Designing a nanobody against a bacterial peroxiredoxin

The target was a protein from Pseudomonadota annotated as a peroxiredoxin, possibly just one domain of it. Its binding site lay on two helical stretches and the loops that follow them, with small and hydrophobic residues bordered by a few polar ones.

Target sequence: MPGVRGLTIVVASTDAERFGSACTLASAHAALGGRTRLYLHDAAVRVLTAEHRLLATAQELGVAVIACQTGLAAQGVALPAGTEGGGMVSLLADLGDDRLIVV

Starting nanobody: QVQLQESGGGLVQAGGSLRLSCAASGITVSNSVLAWYRQTPGKQRERIAIITLTGKIIYVDSVKGRFTISRDDAKNTMYLQMNSLIPEDTAVYYCNLHDFRGNTIDGFWGRGTQVTVSS

Here is the predicted structure of the unmutated complex.
């Protein structure tokens, strides 16, 4: 039986309410069994500098969190355990038939 | 209040089996995403098995074929059957439930139960 199509969410802004919405969408999609990736682009990696309840919830539900490696370097942010480093090219190379959205 | 209580841990020889239970109150397992985690000292907790809202079950490679996650809705309880145990399975095992009945997606954790596999 076909499952839920994958979802890849690019977080392109630093707005806290948009980030919370991205995490909520990711969590709901993962809860339905869909492959779910949340990519933190550029300055958006800064959400990793402190605990974030909605991000933690997403990770607990199986959302893969991927941080832009150039963003981590530029922002001086260490990659936390449980988070992958990556880039936009590798993200798109592994996209398959995922839906792709930018928030 | 939501409470999750793990049981069934203990000491077992390599090759042996254990069944872990997670009894829930204040939250309904049939409406939840259900997961088992484990943690060894100095490492992050690792999710090893999950049942999604659609009933899809996913395991990490290191436990596939040996561990089985299941639930009993009538007892409001989740289980982890662990077979063919190896010393590397030694860890504290936690149940994790996310309730989707309210306005939020809240996650809840049990207190953990120790599993020790001796050679």
């Amino acid at each position: 039986m076909p499952g839920v199509r994958g979802l890849t969410i690019v977080v392109a802004s630093t707005d806290a309410e948009r980030f919370g919405s991205a995490c909520t969408l990711a969590s709901a999609h993962a809860a339905l069994g869909g492959r779910t990736r949340l990519y933190l682009h550029d300055a958006a990696v800064r959400v990793l500098t402190a605990e974030h309840r909605l991000l933690a919830t997403a990770q607990e539900l199986g959302v893969a969190v991927i941080a832009c490696q150039t963003g981590l370097a530029a922002q001086g942010v260490a990659l936390p355990a449980g988070t992958e480093g990556g880039g936009m090219v590798s993200l798109l190379a592994d996209l398959g038939d995922d839906r792709l959205i930018v928030v | 209040q939501v409470q999750l209580q793990e049981s069934g841990g203990g000491l077992v020889q390599a090759g042996g089996s254990l069944r872990l239970s997670c009894a829930a109150s204040g939250i309904t397992v049939s409406n939840s995403v259900l997961a088992w985690y484990r943690q060894t000292p100095g490492k992050q907790r690792e999710r090893i098995a999950i049942i999604t809202l659609t009933g899809k079950i996913i395991y990490v490679d290191s436990v596939k074929g040996r561990f089985t996650i299941s639930r009993d809705d009538a007892k409001n309880t989740m289980y982890l059957q662990m077979n063919s145990l190896i010393p590397e399975d030694t860890a504290v095992y936690y149940c994790n439930l996310h309730d989707f009945r309210g306005n939020t997606i809240d996650g809840f954790w049990g207190r953990g139960t120790q599993v020790t596999v001796s050679s």

All structures and binding outcomes here came from computational prediction, and none was measured. Residues are numbered sequentially along each chain, without an antibody numbering scheme.

At the start, nanobody V33 and F100 rested on target A31 and L61, CDR2 ran along target A31 to G33, and nanobody Y37 and H98 hydrogen-bonded to target E60. Each candidate was made from the best design so far, called the parent, and every change was to the nanobody.

1. The first candidate was T52→H/D106→S. T52, in CDR2, had rested on target G33, and D106, in CDR3, had formed a salt bridge with target R53. The pair was predicted to be beneficial for binding and was carried forward. H52 reached target A31 as well as G33, while S106 made no lasting contact. The salt bridge therefore seemed dispensable, though neither change could be credited alone.

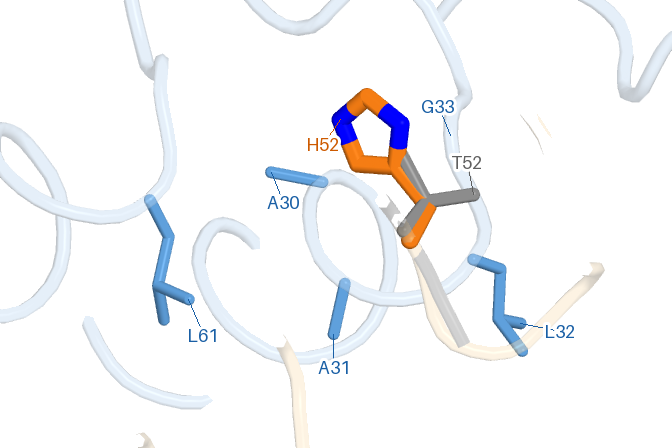
T52→H is shown near target A30 to G33 and L61, with the old side chain gray, the new one orange and the target's residues blue. Here and below, any dashes link polar atoms that lie close in one sampled model; the text goes by what most predictions agree on, which may be fewer bonds.

2. Next came I50→K/L53→Y, both in CDR2. I50 had grazed target L61, while L53 had lain against target A31 and L32, with a backbone-to-backbone hydrogen bond to A31. The candidate ranked far below the parent for predicted binding and was dropped. It could not be placed reliably on the target. A charge beside a leucine, or a bulky ring at 53, might have been responsible.

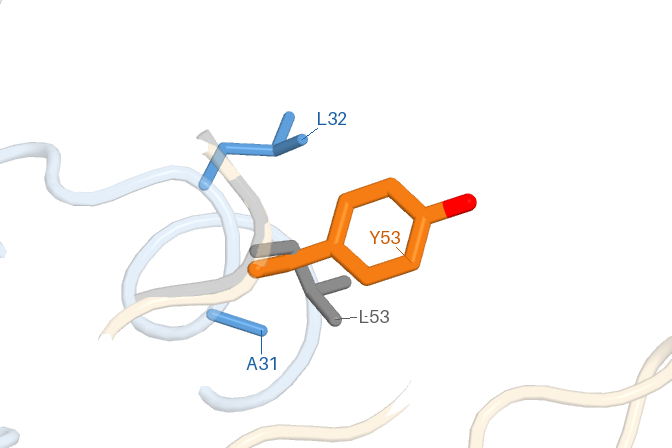
L53→Y is shown with target A31 and L32.

3. H98→I/F100→W altered CDR3. H98 had hydrogen-bonded to target E60 and pressed against E60 and L61, and F100 had covered target A31 and L61. By prediction, this candidate may well have bound far less tightly, so the parent stayed. No dependable binding pose emerged. Isoleucine cannot supply that hydrogen bond, and tryptophan may have been too large.

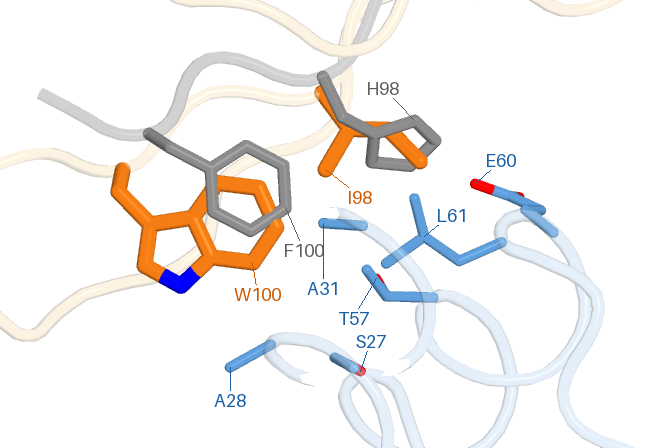
H98→I/F100→W is shown with target S27, A28, A31, T57, E60 and L61.

4. I50→M replaced the CDR2 residue that only brushed target L61. The computed verdict was a probable gain in affinity, and this became the parent. M50 now packed against L61. Its longer, flexible, unbranched side chain probably closed a gap that isoleucine had left.

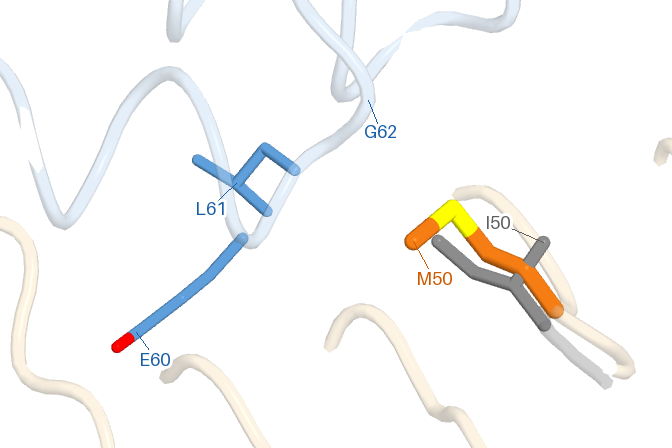
I50→M is shown with target E60, L61 and G62.

5. In L53→I/T54→I, the old CDR2 leucine had touched target A31 and L32, and the threonine had rested on L32 and hydrogen-bonded to its backbone. The pair was harmful to predicted binding and was discarded. I53 kept its contacts with A31 but lost L32, and I54 touched L32 without the hydrogen bond. Losing the hydroxyl or the leucine's reach could explain the decline.

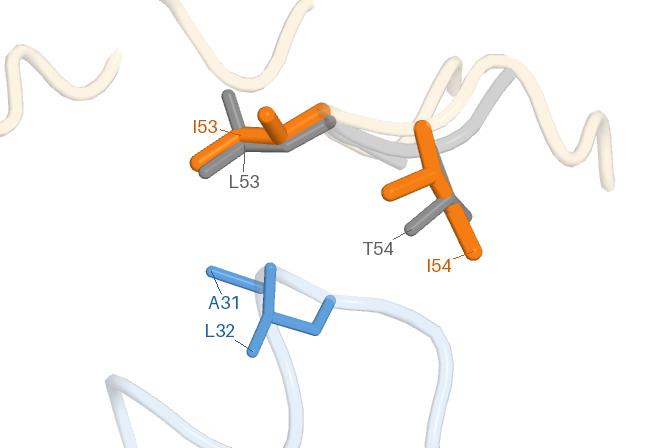
L53→I/T54→I is shown with target A31 and L32.

6. M50→W changed the methionine lying against target L61. Its predicted affinity came out far behind, and M50 was kept. W50 found no steady contact, nanobody T54 lost its hydrogen bond to target L32, and nanobody K56 let go of target G33. The rigid indole probably did not fit and displaced CDR2.

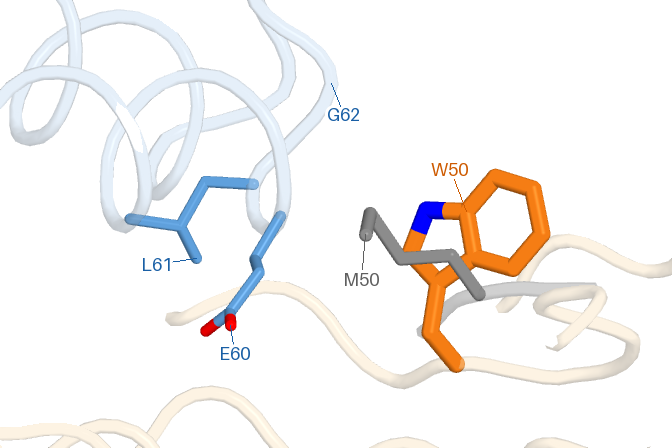
M50→W is shown with target E60, L61 and G62.

7. V33→I/F100→L changed a CDR1 residue and a CDR3 residue that both sat on target A31 and L61. The model found the pair severely detrimental to binding, and it went no further. There was no trustworthy pose to inspect. Both replacements were hydrophobic, which suggested that shape also mattered on this patch.

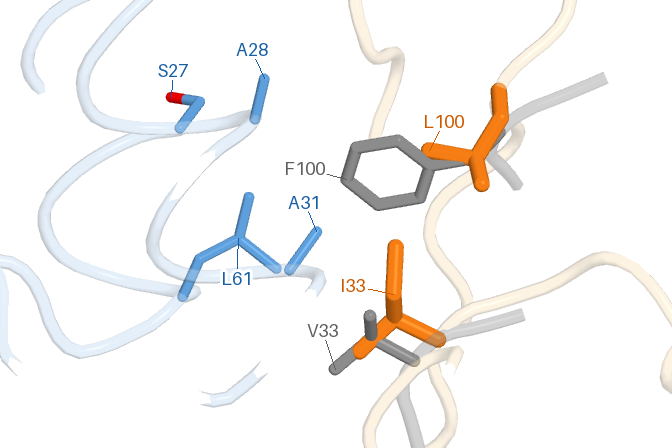
V33→I/F100→L is shown with target S27, A28, A31 and L61.

8. H98→Q altered only the CDR3 histidine that bonded to target E60 and leaned on E60 and L61. It ranked far lower than the parent for predicted binding, so histidine stayed. Q98 retained the hydrogen bond and the L61 contact but no longer packed on E60. The flat ring apparently provided a fit that hydrogen bonding alone could not replace.

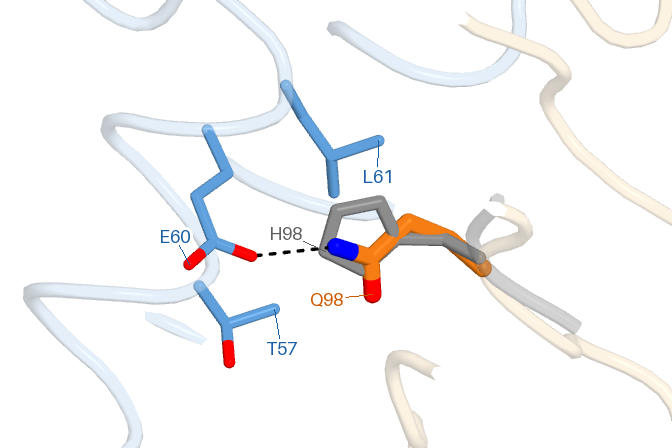
H98→Q is shown with target T57, E60 and L61.

9. N96→D/F100→Y fell in CDR3, where N96 had skimmed target E60 and F100 had covered target A31 and L61. The prediction suggested much weaker binding, and the parent was retained. D96 put a negative charge near E60, and Y100 shifted to target A28, while nanobody I105 gained contact with L61. Repulsion and the displaced ring were both plausible causes.

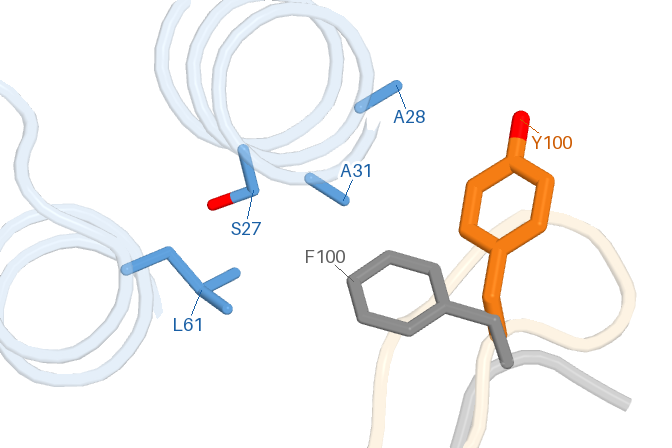
F100→Y is shown with target S27, A28, A31 and L61.

10. V33→M/T54→F replaced the valine on target A31 and L61 and the threonine bonded to the backbone of target L32. The computed reading was a probable large loss in affinity, and neither change was kept. The complex was too uncertain to interpret. Methionine may have crowded the patch, and phenylalanine has no hydroxyl to offer.

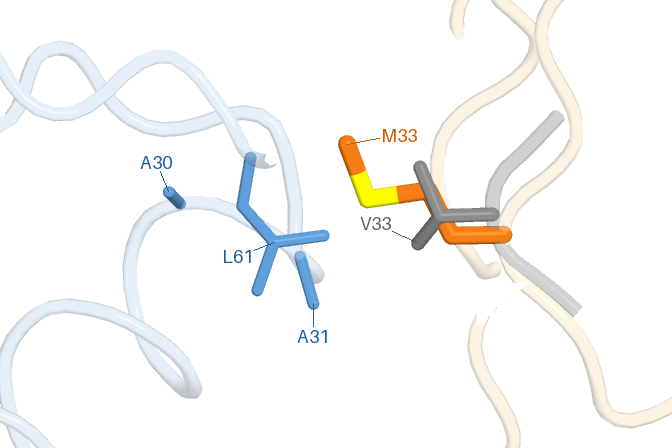
V33→M is shown with target A30, A31 and L61.

11. V33→M/H52→S changed two residues that touched target A31, the valine also meeting L61 and the histidine G33. The pair was very harmful to modelled binding and was set aside. No reliable pose was found. A second loss involving M33 cast suspicion on it without isolating its effect.

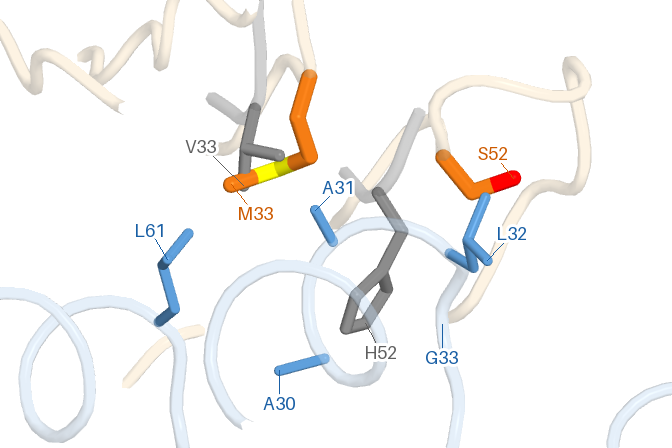
V33→M/H52→S is shown with target A30 to G33 and L61.

12. M50→T/H98→Q replaced two residues that packed on target L61, the histidine also engaging E60. Predicted affinity fell far behind that of the parent, which stayed. The model gave no convincing arrangement. Q98 had already been costly alone, so the short threonine's share was unknown.

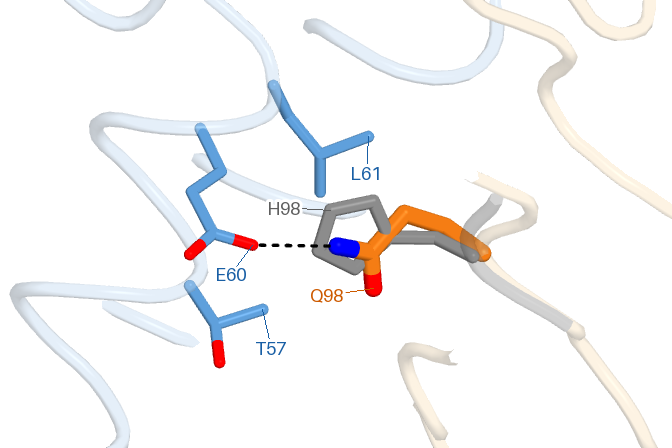
H98→Q is shown with target T57, E60 and L61.

13. V33→A/L53→V shortened the side chain on target A31 and L61 and the one on target A31 and L32. This was predicted to be strongly detrimental and was not adopted. A33 only grazed L61, and V53 held A31 but lost L32. Nanobody H52 gained a hydrogen bond to the backbone of target A30, which apparently could not offset the lost packing.

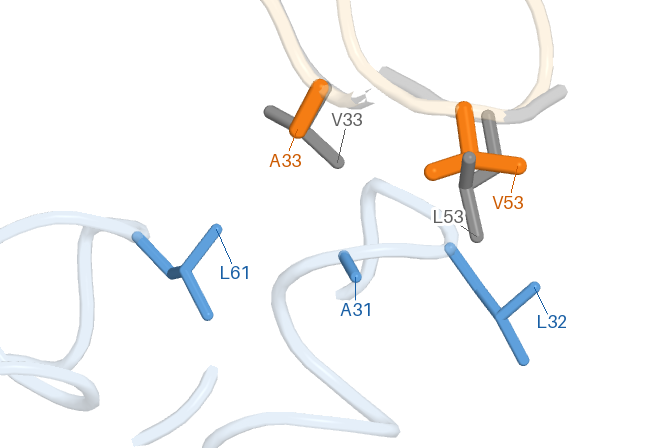
V33→A/L53→V is shown with target A31, L32 and L61.

14. V33→I/H52→M again varied the valine on target A31 and L61 and the histidine on target A31 and G33. It ranked far beneath the parent in predicted binding and was dropped. No pose was credible. As in candidate 7, even one extra carbon at nanobody position 33 may have been too much, though the partner change could have contributed.

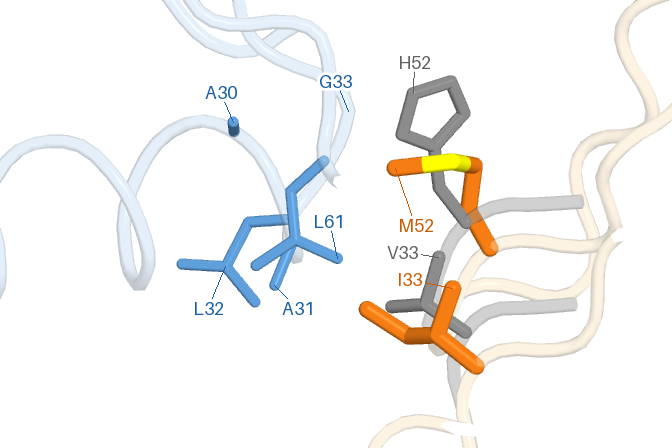
V33→I/H52→M is shown with target A30 to G33 and L61.

15. H52→V changed only the CDR2 histidine on target A31 and G33. By prediction it may well have bound about as tightly as the parent, and H52 was retained. V52 touched only G33, nanobody T54 lost its hydrogen bond to target L32, and nanobody K56 stopped packing on G33. The contacts did not explain why these losses cost so little.

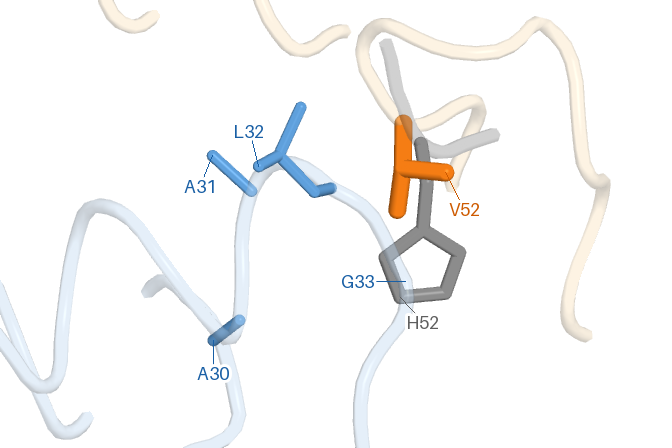
H52→V is shown with target A30, A31, L32 and G33.

16. H52→F/N103→D replaced that same histidine and a CDR3 asparagine with no regular target contact. The model indicated a probable gain in affinity, making this the parent. F52 spread over target A30, A31, L32 and G33, while D103 only brushed target T24. Nanobody L53 and K56 stopped packing on L32 and G33, respectively. A broad nonpolar ring plausibly suited this exposed helix end, although its effect was not isolated.

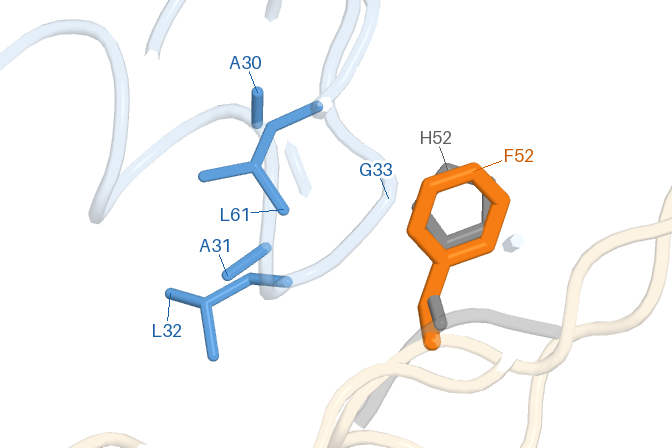
H52→F is shown with target A30 to G33 and L61.

17. V29→I/I58→E changed residues in CDR1 and CDR2, neither in steady contact with the target. The pair was beneficial to predicted binding and was carried forward. I29 still made no lasting contact, and E58 only skimmed target G33, leaving the gain unexplained by the interface.

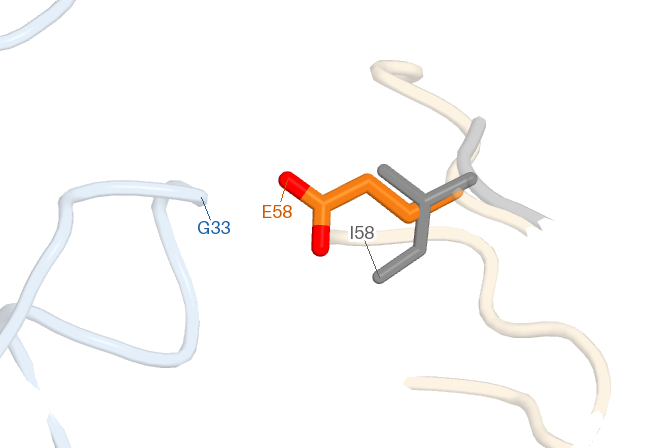
I58→E is shown with target G33.

18. K56→S/F100→L replaced the CDR2 lysine bonded to the backbone of target G33 and the CDR3 ring on target A31 and L61. Its computed affinity came out far behind, and the parent stood. S56 lost touch with the target, L100 kept only A31, and nanobody F52 slipped off A30 and L32. Nanobody R47, L53 and I105 gained contacts with the target's Q59 backbone, L32 and S27, respectively. The shorter side chains probably let the interface shift to a poorer fit.

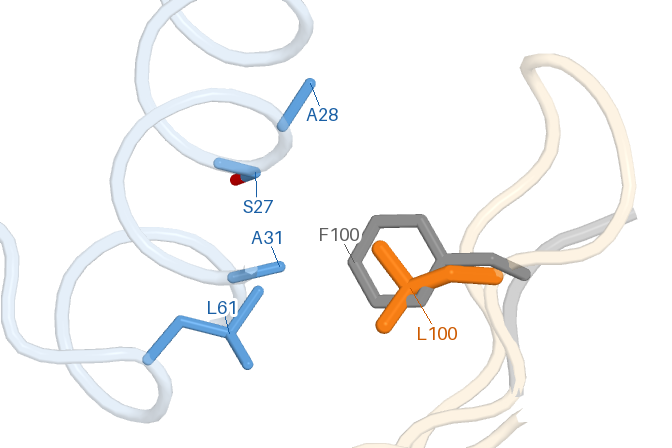
F100→L is shown with target S27, A28, A31 and L61.

The best design was candidate 17, which differed from the start by V29→I/I50→M/T52→F/I58→E/N103→D/D106→S. It ranked far above the start for predicted binding, and its interface was modelled with confidence.

Final nanobody: QVQLQESGGGLVQAGGSLRLSCAASGITISNSVLAWYRQTPGKQRERIAMIFLTGKIEYVDSVKGRFTISRDDAKNTMYLQMNSLIPEDTAVYYCNLHDFRGDTISGFWGRGTQVTVSS

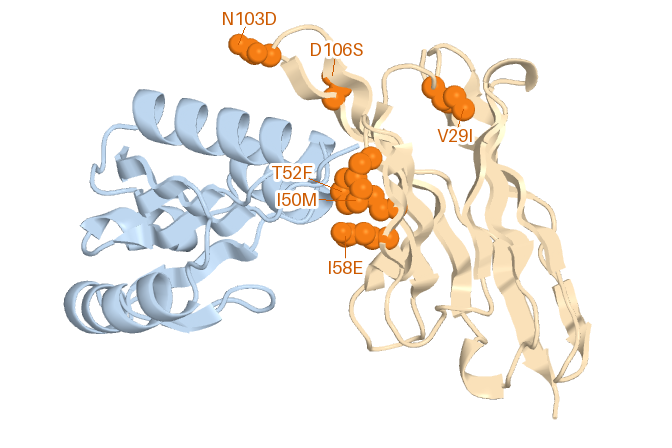
The final complex is shown with the target pale blue, the nanobody pale orange and the side chains that differ from the start as orange spheres.

The predictions favored close hydrophobic cover of target A31 and L61, with valine at nanobody position 33 and phenylalanine at 100. Every candidate that changed either did far worse, though always alongside another change. Flexible methionine at nanobody position 50 suited L61. At 52 the best design laid phenylalanine across target A30 to G33, although valine had matched histidine there.

Around this core, the predictions favored hydrogen bonds to the target's backbone, from nanobody L53 to A31, T54 to L32 and K56 to G33. Target E60 was best served by histidine at nanobody position 98, with framework Y37 and R47 bonding to its backbone and W109 packing against it, while nanobody I105 rested on target T57.

The predictions argued most clearly against tryptophan at nanobody position 50 and glutamine at 98. On the less direct evidence of paired changes, they also disfavored resizing nanobody V33 or F100, putting isoleucine or valine at 53, removing the polar side chains at 54 and 56, and placing a negative charge beside target E60.